The starting design is a 63-residue minibinder against 6-carboxy-5,6,7,8-tetrahydropterin synthase.

Target sequence: MFRIWKEFHFSASHQLFGLPEDHPCARLHGHNYVVEVELASEELDSVGFVRDYRELGAFKSYIDDTLDHLHLNDILGDDGVTAERMAQHFHDWCKARWPEVVAVRVRETPKTCAEYRPMRCTHG

Starting design: GIPLREMEFATDDELYFYLMYLYRERGMTAEELEEQVKDSPQKRRVFRKFAEKYLAIAERLAQ

Co-folded model of the target and the binder:
Amino acid sequence: MFRIWKEFHFSASHQLFGLPEDHPCARLHGHNYVVEVELASEELDSVGFVRDYRELGAFKSYIDDTLDHLHLNDILGDDGVTAERMAQHFHDWCKARWPEVVAVRVRETPKTCAEYRPMRCTHG
Amino acid sequence: GIPLREMEFATDDELYFYLMYLYRERGMTAEELEEQVKDSPQKRRVFRKFAEKYLAIAERLAQ
């Protein structure tokens, strides 16, 4: 199994609802987000890639054009702005475009990370 | 608390998201924010970015 990843950076504000008023995250605030997209494949292409990193530029454009320096609640909805929900959203956005995507990680700070890694072989 | 014109910010993004907070949560108008930043070149630069990036979009979406 070959694995690659690429980091993407943006800054945005969000506000979390349903918290006590004195909770730091209950007020509108900003983060410097780091988003890591992980791809994996058993096979390589003719050049020896899982996926050419340059093709991930569409995700950078999505971030830069729709999220960066904006208020995430307006774009992702009030229920979509935790790091966990964002990791799932970014995974689904990337997976729809690149079948080798296996996980997305979102960091709001250097010390914390939320990962969404779906089970590929889940059966009911 | 402390008026925006009297505050200091370590980075442009700290100021940027404080402008966002004042606008969205505290209800300050763009004109009030601009008045508060007019005497600081750093704050004017950050306000211009805030106005061009966020306010232009937010005002269109509110229509």
């Amino acid at each position: 199994m070959f694995r690659i990843w690429k980091e993407f950076h943006f800054s945005a504000s969000h506000q979390l609802f349903g918290l006590p008023e004195d909770h730091p995250c209950a007020r509108l605030h900003g983060h410097n987000y780091v988003v890591e997209v992980e791809l994996a494949s058993e096979e390589l292409d003719s050049v020896g890639f899982v996926r050419d990193y340059r093709e991930l530029g569409a995700f950078k454009s999505y971030i830069d054009d729709t999220l960066d320096h904006l208020h995430l609640n307006d774009i992702l909805g009030d229920d979509g702005v935790t790091a966990e929900r964002m990791a799932q959203h970014f995974h689904d956005w990337c997976k729809a475009r690149w079948p080798e995507v296996v996980a997305v990680r979102v960091r709001e700070t250097p010390k914390t990370c939320a990962e969404y890694r779906p089970m590929r072989c889940t059966h009911g | 608390g402390i008026p925006l014109r009297e505050m200091e910010f370590a980075t442009d993004d700290e100021l940027y998201f404080y402008l966002m907070y004042l606008y969205r949560e505290r209800g300050m108008t763009a004109e009030e924010l601009e008045e508060q930043v007019k005497d600081s070149p750093q704050k004017r630069r950050v306000f211009r970015k805030f106005a061009e990036k966020y306010l232009a979009i937010a005002e269109r979406l509110a229509q």

Every structure and binding outcome here is computed, and none has been measured.

The binder sits on the target with its first and third helices. Helix 1 lies across a strand surface around target Ser11 to Ser13 and Gly30, and meets the loops carrying target Leu28 and His69 to His71. Helix 3 also rests on target His69 and Leu70, and reaches the backbone of Asp64.

## Variant 1: position 17

The mutation p.Phe17Leu replaces a helix 1 ring that lies against target Ser11, Ala12, Ser13, Gly30 and His69. The predicted direction for binding is sharply downward. No reliable placement emerges for the binder, so its new contacts are unknown. Leucine probably cannot cover the surface that the flat ring spans. The starting design remains the reference.

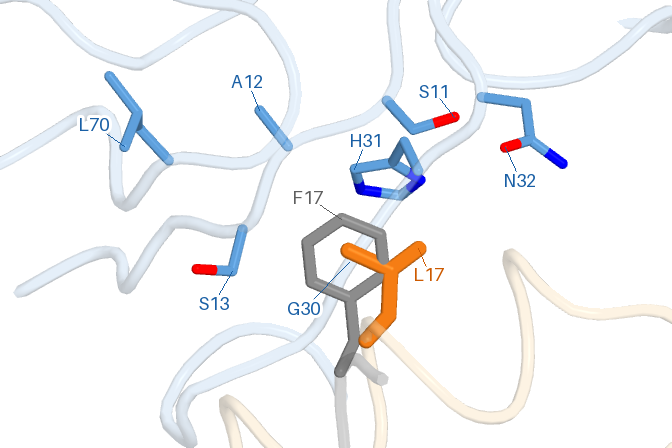
The site of p.Phe17Leu, with the old side chain gray, the new one orange, and target residues including Ser11, Ala12, Ser13 and Gly30 blue. Throughout, dashed lines are the polar contacts of just the one model drawn; the text goes by what most predictions agree on, which may be fewer bonds.

## Variant 2: positions 20 and 49

This variant combines p.Met20Gln and p.Lys49Arg. Binder Met20, on helix 1, touches target Leu28, Leu70 and His71, while Lys49, on helix 3, lies against target His69 and hydrogen-bonds to it. The pair greatly weakens predicted binding and leaves the binder's position uncertain. A polar amide may sit poorly between leucines, but neither mutation is tested alone.

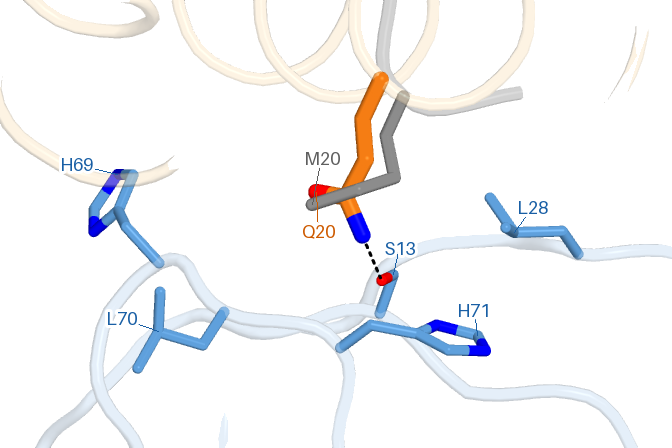
The site of p.Met20Gln, with target Leu28, Leu70 and His71.

## Variant 3: position 59

The mutation p.Glu59Ala trims a helix 3 residue with no persistent target contact. Modelled binding comes out about equal to the reference, which is retained. Alanine also stays clear of the target. Binder Tyr54 loses its contact with target Leu70, apparently at little cost.

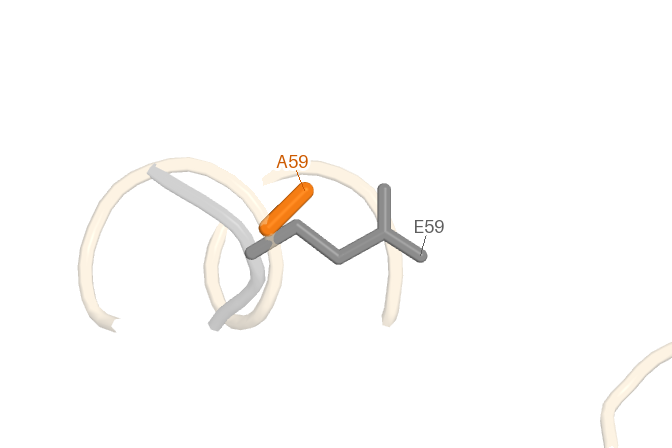
The site of p.Glu59Ala, with no target residue near enough to draw.

## Variant 4: position 16

On helix 1, p.Tyr16Phe removes the hydroxyl from a residue that rests on target His69 and hydrogen-bonds to its backbone. Predicted binding moves downward. The ring still meets His69, but the hydrogen bond is gone, and binder Lys53 loses contact with target Leu70. The hydroxyl likely helps anchor this loop.

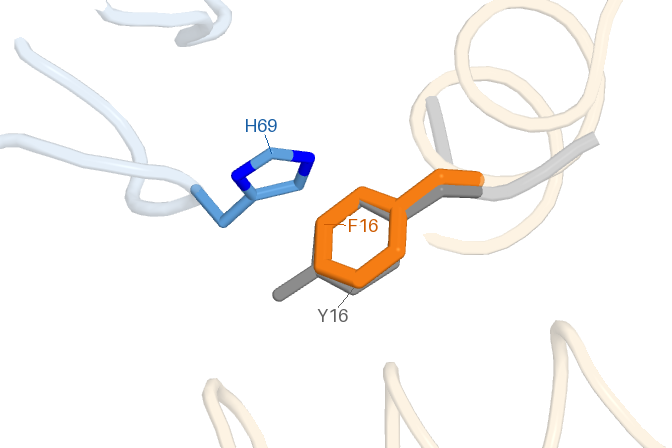
The site of p.Tyr16Phe, beside target His69.

## Variant 5: positions 20 and 49

Here p.Met20Ile accompanies p.Lys49Arg, changing the methionine among target Leu28, Leu70 and His71 and the lysine on target His69. Together they weaken predicted binding.

Binder Ile20 reaches only Leu28, whereas Arg49 preserves the lysine's interactions. Elsewhere, binder Asp13 gains packing against target His69, Lys53 loses it, and Glu25 loses its hydrogen bond to target Leu28. Isoleucine's shorter reach is a plausible cause, though the two mutations cannot be separated.

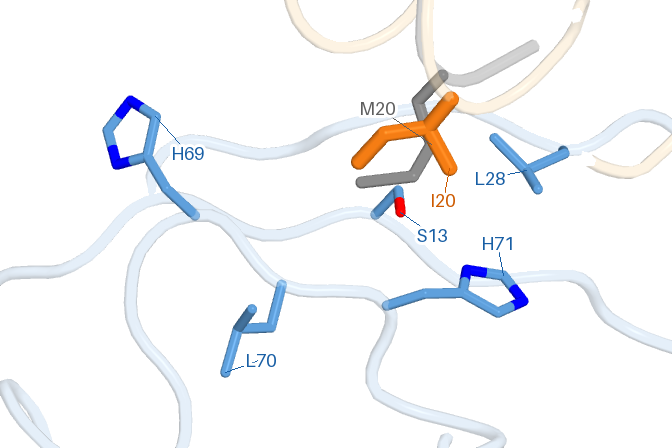
The site of p.Met20Ile, with target Leu28, Leu70 and His71.

## Variant 6: position 24

The mutation p.Arg24Met replaces a helix 1 arginine that touches target Leu28 and His71 and forms a salt bridge with Asp74. With methionine, computed binding is far weaker than for the reference, and no dependable complex emerges. A neutral side chain cannot supply the charge pair, which probably explains the loss.

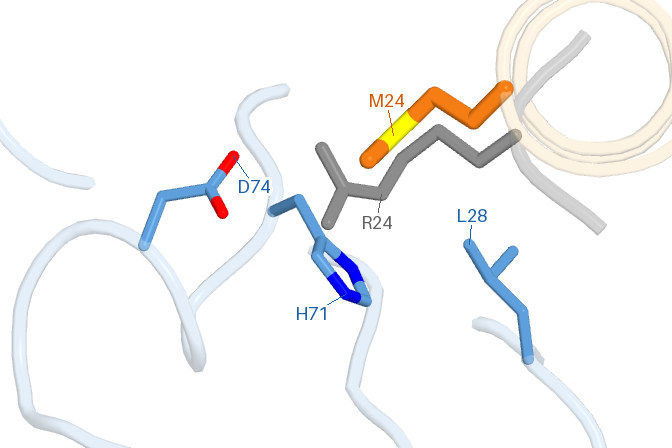
The site of p.Arg24Met, with target Leu28, His71 and Asp74.

## Variant 7: position 20

The mutation p.Met20Tyr puts an aromatic ring where methionine meets target Leu28, Leu70 and His71. Predicted binding falls steeply, and the binder cannot be placed with confidence. The rigid ring may not fit a space that a flexible chain can follow.

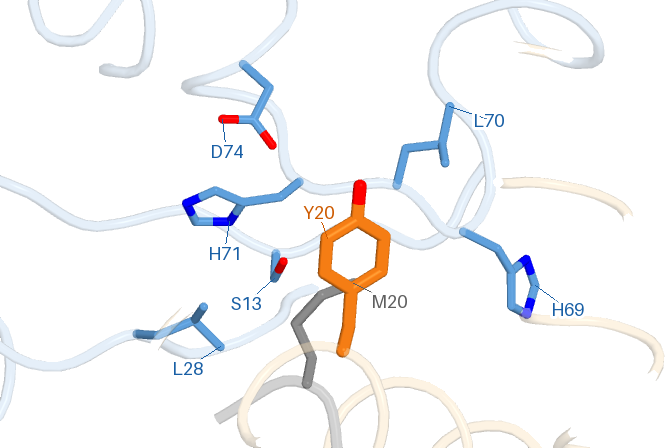
The site of p.Met20Tyr, with target Leu28, Leu70, His71 and Asp74.

## Variant 8: position 25

On helix 1, p.Glu25Ala replaces a residue that hydrogen-bonds to the backbone of target Leu28. The mutation has essentially no effect on predicted binding and is not carried forward. Alanine makes no lasting contact, suggesting that this bond is dispensable in the current reference.

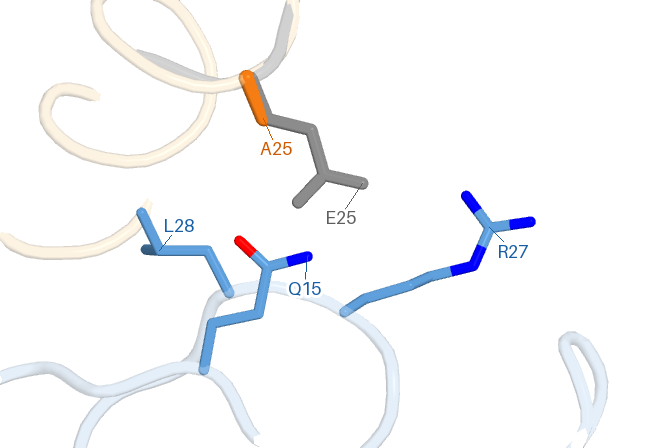
The site of p.Glu25Ala, with target Gln15, Arg27 and Leu28.

## Variant 9: position 53

The mutation p.Lys53Phe changes a helix 3 lysine that lies along target His69 and Leu70 and hydrogen-bonds to the Asp64 backbone. Modelled binding comes out much weaker than for the reference, with no trustworthy binding geometry. The phenyl ring cannot donate a hydrogen bond, a likely handicap beside backbone carbonyls.

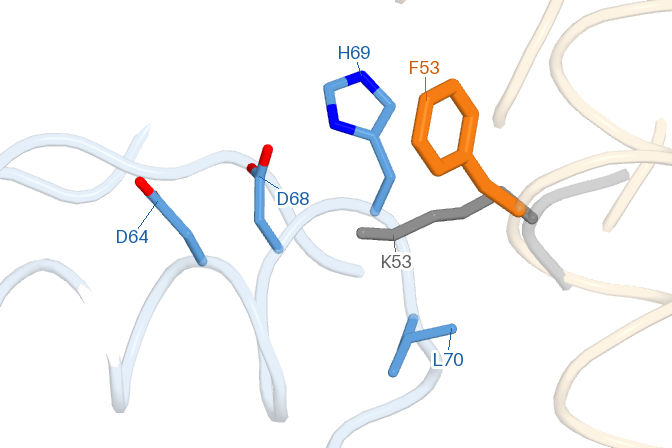
The site of p.Lys53Phe, with target Asp64, Asp68, His69 and Leu70.

## Variant 10: positions 17 and 57

This variant pairs p.Phe17Arg, at the ring covering the target's strands, with p.Ile57Met, at a helix 3 residue touching target Leu70. The predicted direction is strongly downward, and the arrangement of the complex is unresolved. Burying a charge in place of the ring may be costly, but a contribution from binder Met57 cannot be excluded.

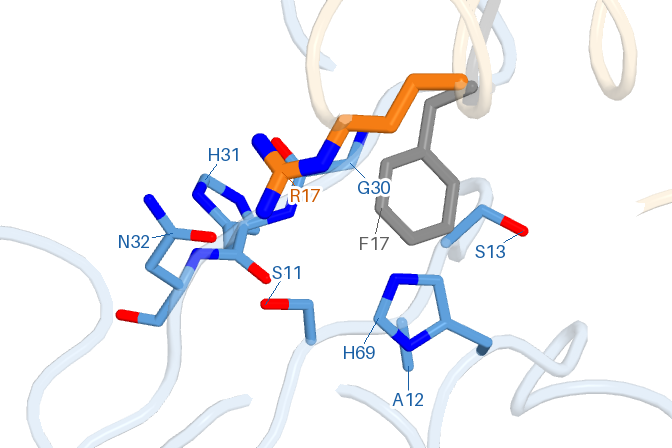
The site of p.Phe17Arg, with the variant laid onto the reference pose near target Ser11, Ser13, Gly30 and His69.

## Variant 11: positions 21 and 57

The mutations p.Tyr21Arg and p.Ile57His alter a helix 1 contact with target Leu28 and a helix 3 contact with target Leu70. The pair improves predicted binding, and both pass into the new reference.

Binder Arg21 lies against target Arg27 and Leu28 and hydrogen-bonds to the Leu28 backbone, while His57 maintains the Leu70 contact. The added interactions may outweigh the repulsion between the neighbouring arginines, although neither mutation can take the credit alone.

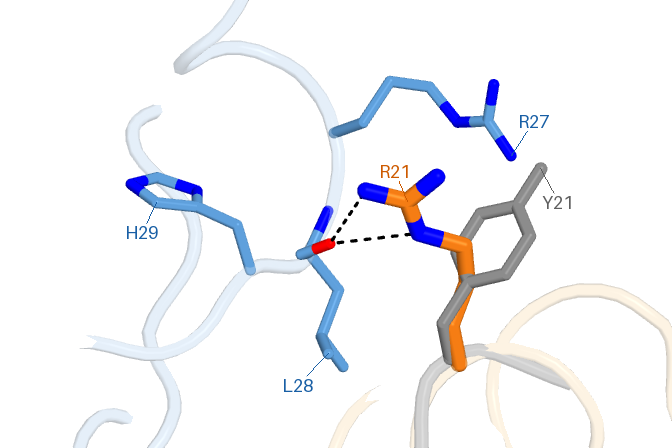
The site of p.Tyr21Arg, with target Arg27, Leu28 and His29.

## Variant 12: position 53

The mutation p.Lys53Leu replaces the lysine linking target Asp64, His69 and Leu70. With leucine, predicted binding is weaker than for the new reference. The binder adopts a different pose, in which Leu53 has no stable target contact. As with phenylalanine, the absence of a long hydrogen-bond donor is a likely reason.

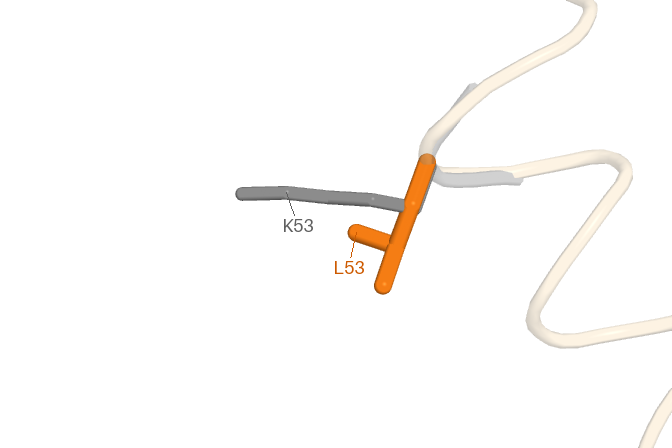
The site of p.Lys53Leu, with the reference binder laid onto the new pose and no target residue near enough to draw.

## Variant 13: position 43

On helix 3, p.Lys43Leu changes a residue that does not consistently touch the target. Predicted binding stays roughly level, and the reference is unchanged. Leucine makes no regular contact either, consistent with a position outside the interface.

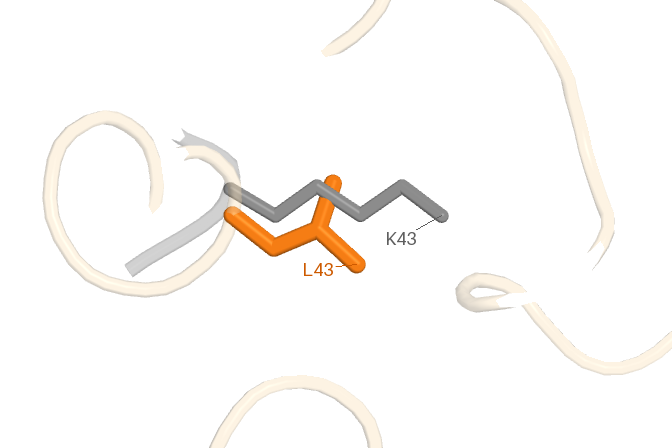
The site of p.Lys43Leu, with no target residue within drawing range.

## Variant 14: position 17

The mutation p.Phe17Ile puts a branched side chain in place of the ring on target Ser11 to Ser13, Gly30 and His69. It weakens modelled binding.

Binder Ile17 touches only target His29 and Gly30. Binder Asp13 loses its hydrogen bond to target His69, and Met20 and Glu25 lose packing against target Leu70 and Leu28, respectively. Binder Lys53 gains a bond to the target Asp68 backbone. Removing the ring seems to loosen its neighbours too.

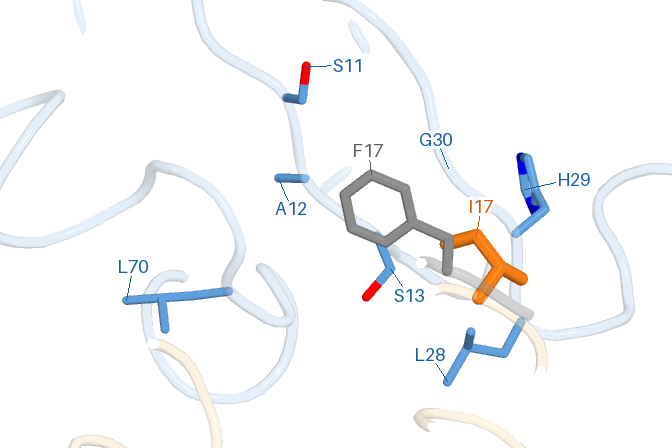
The site of p.Phe17Ile, with target Ser11 to Ser13, His29 and Gly30.

## Variant 15: positions 16 and 17

Here p.Tyr16His and p.Phe17His replace the adjacent rings on target His69 and the strand surface. Computed binding comes out weaker than for the reference.

Binder His16 preserves the tyrosine's interactions. His17 hydrogen-bonds to target Ser11 and touches Ala12 and Gly30, but no longer reaches Ser13 or His69. Reduced coverage would fit the other position 17 results, though this variant does not isolate it.

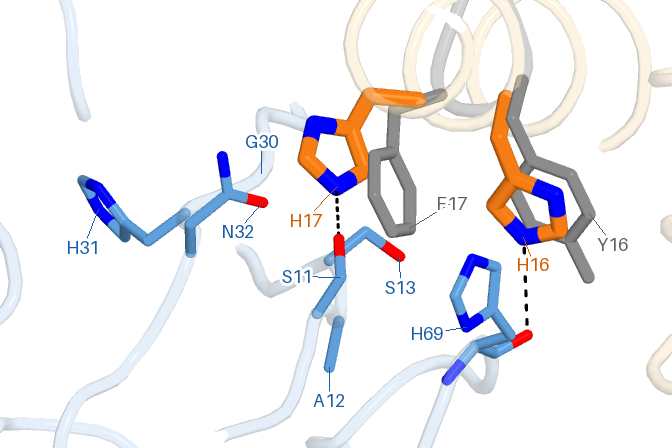
The sites of p.Tyr16His and p.Phe17His, with target Ser11 to Ser13, Gly30 and His69.

## Variant 16: position 53

The mutation p.Lys53Arg exchanges the lysine that bonds to the target Asp64 backbone and rests on His69 and Leu70. Predicted binding moves upward, and this variant becomes the reference. Binder Arg53 keeps those interactions and adds hydrogen bonds to the backbones of target Asp65 and Asp68. Its broad guanidinium group probably suits the carbonyls exposed where the target helix ends.

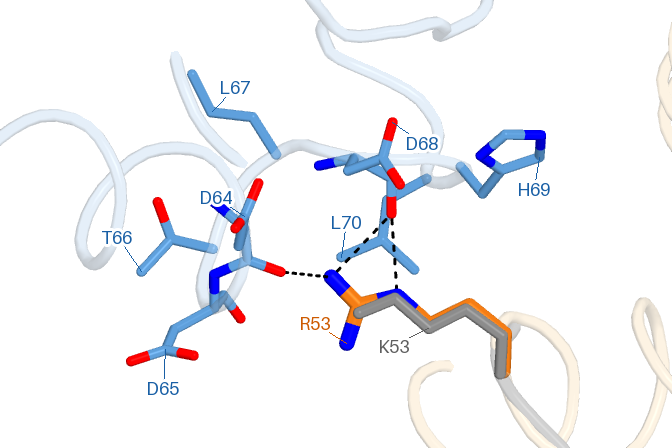
The site of p.Lys53Arg, with target Asp64 through Leu70.

## The final design

The best design carries p.Tyr21Arg, p.Lys53Arg and p.Ile57His.

Final sequence: GIPLREMEFATDDELYFYLMRLYRERGMTAEELEEQVKDSPQKRRVFRKFAERYLAHAERLAQ

It is predicted to bind far better than the starting design, with a confidently modelled interface. In this complex, binder Glu25 forms a salt bridge with target Arg27, possibly offsetting the charge of binder Arg21, and binder Leu61 touches target Asp74.

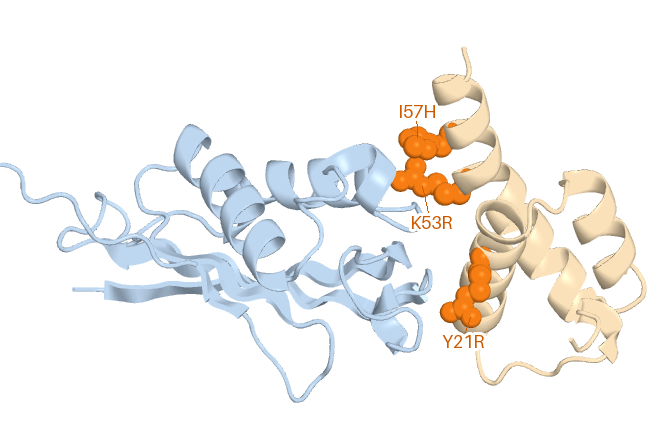
The final complex, with the target pale blue, the binder pale orange, and side chains that differ from the start as orange spheres.

## What this target wants

On binder helix 1, the predictions favor phenylalanine at 17 to cover the strands, flexible methionine at 20 between the target's leucines, and arginine at 24 to pair with target Asp74. They also favor a hydrogen-bonding ring at 16 against target His69, which binder Asp13 and Lys49 engage as well. On helix 3, arginine at 53 is the preferred donor to the target backbone. Binder Arg21 and His57 are supported as a pair.

The predictions argue against smaller aliphatic residues at 17, tyrosine at 20, removing the hydroxyl at 16 or the charge at 24, and hydrophobic residues at 53. Binder positions 43 and 59 tolerate the mutations tried. So does 25, but that result predates its salt bridge and may not hold in the final design.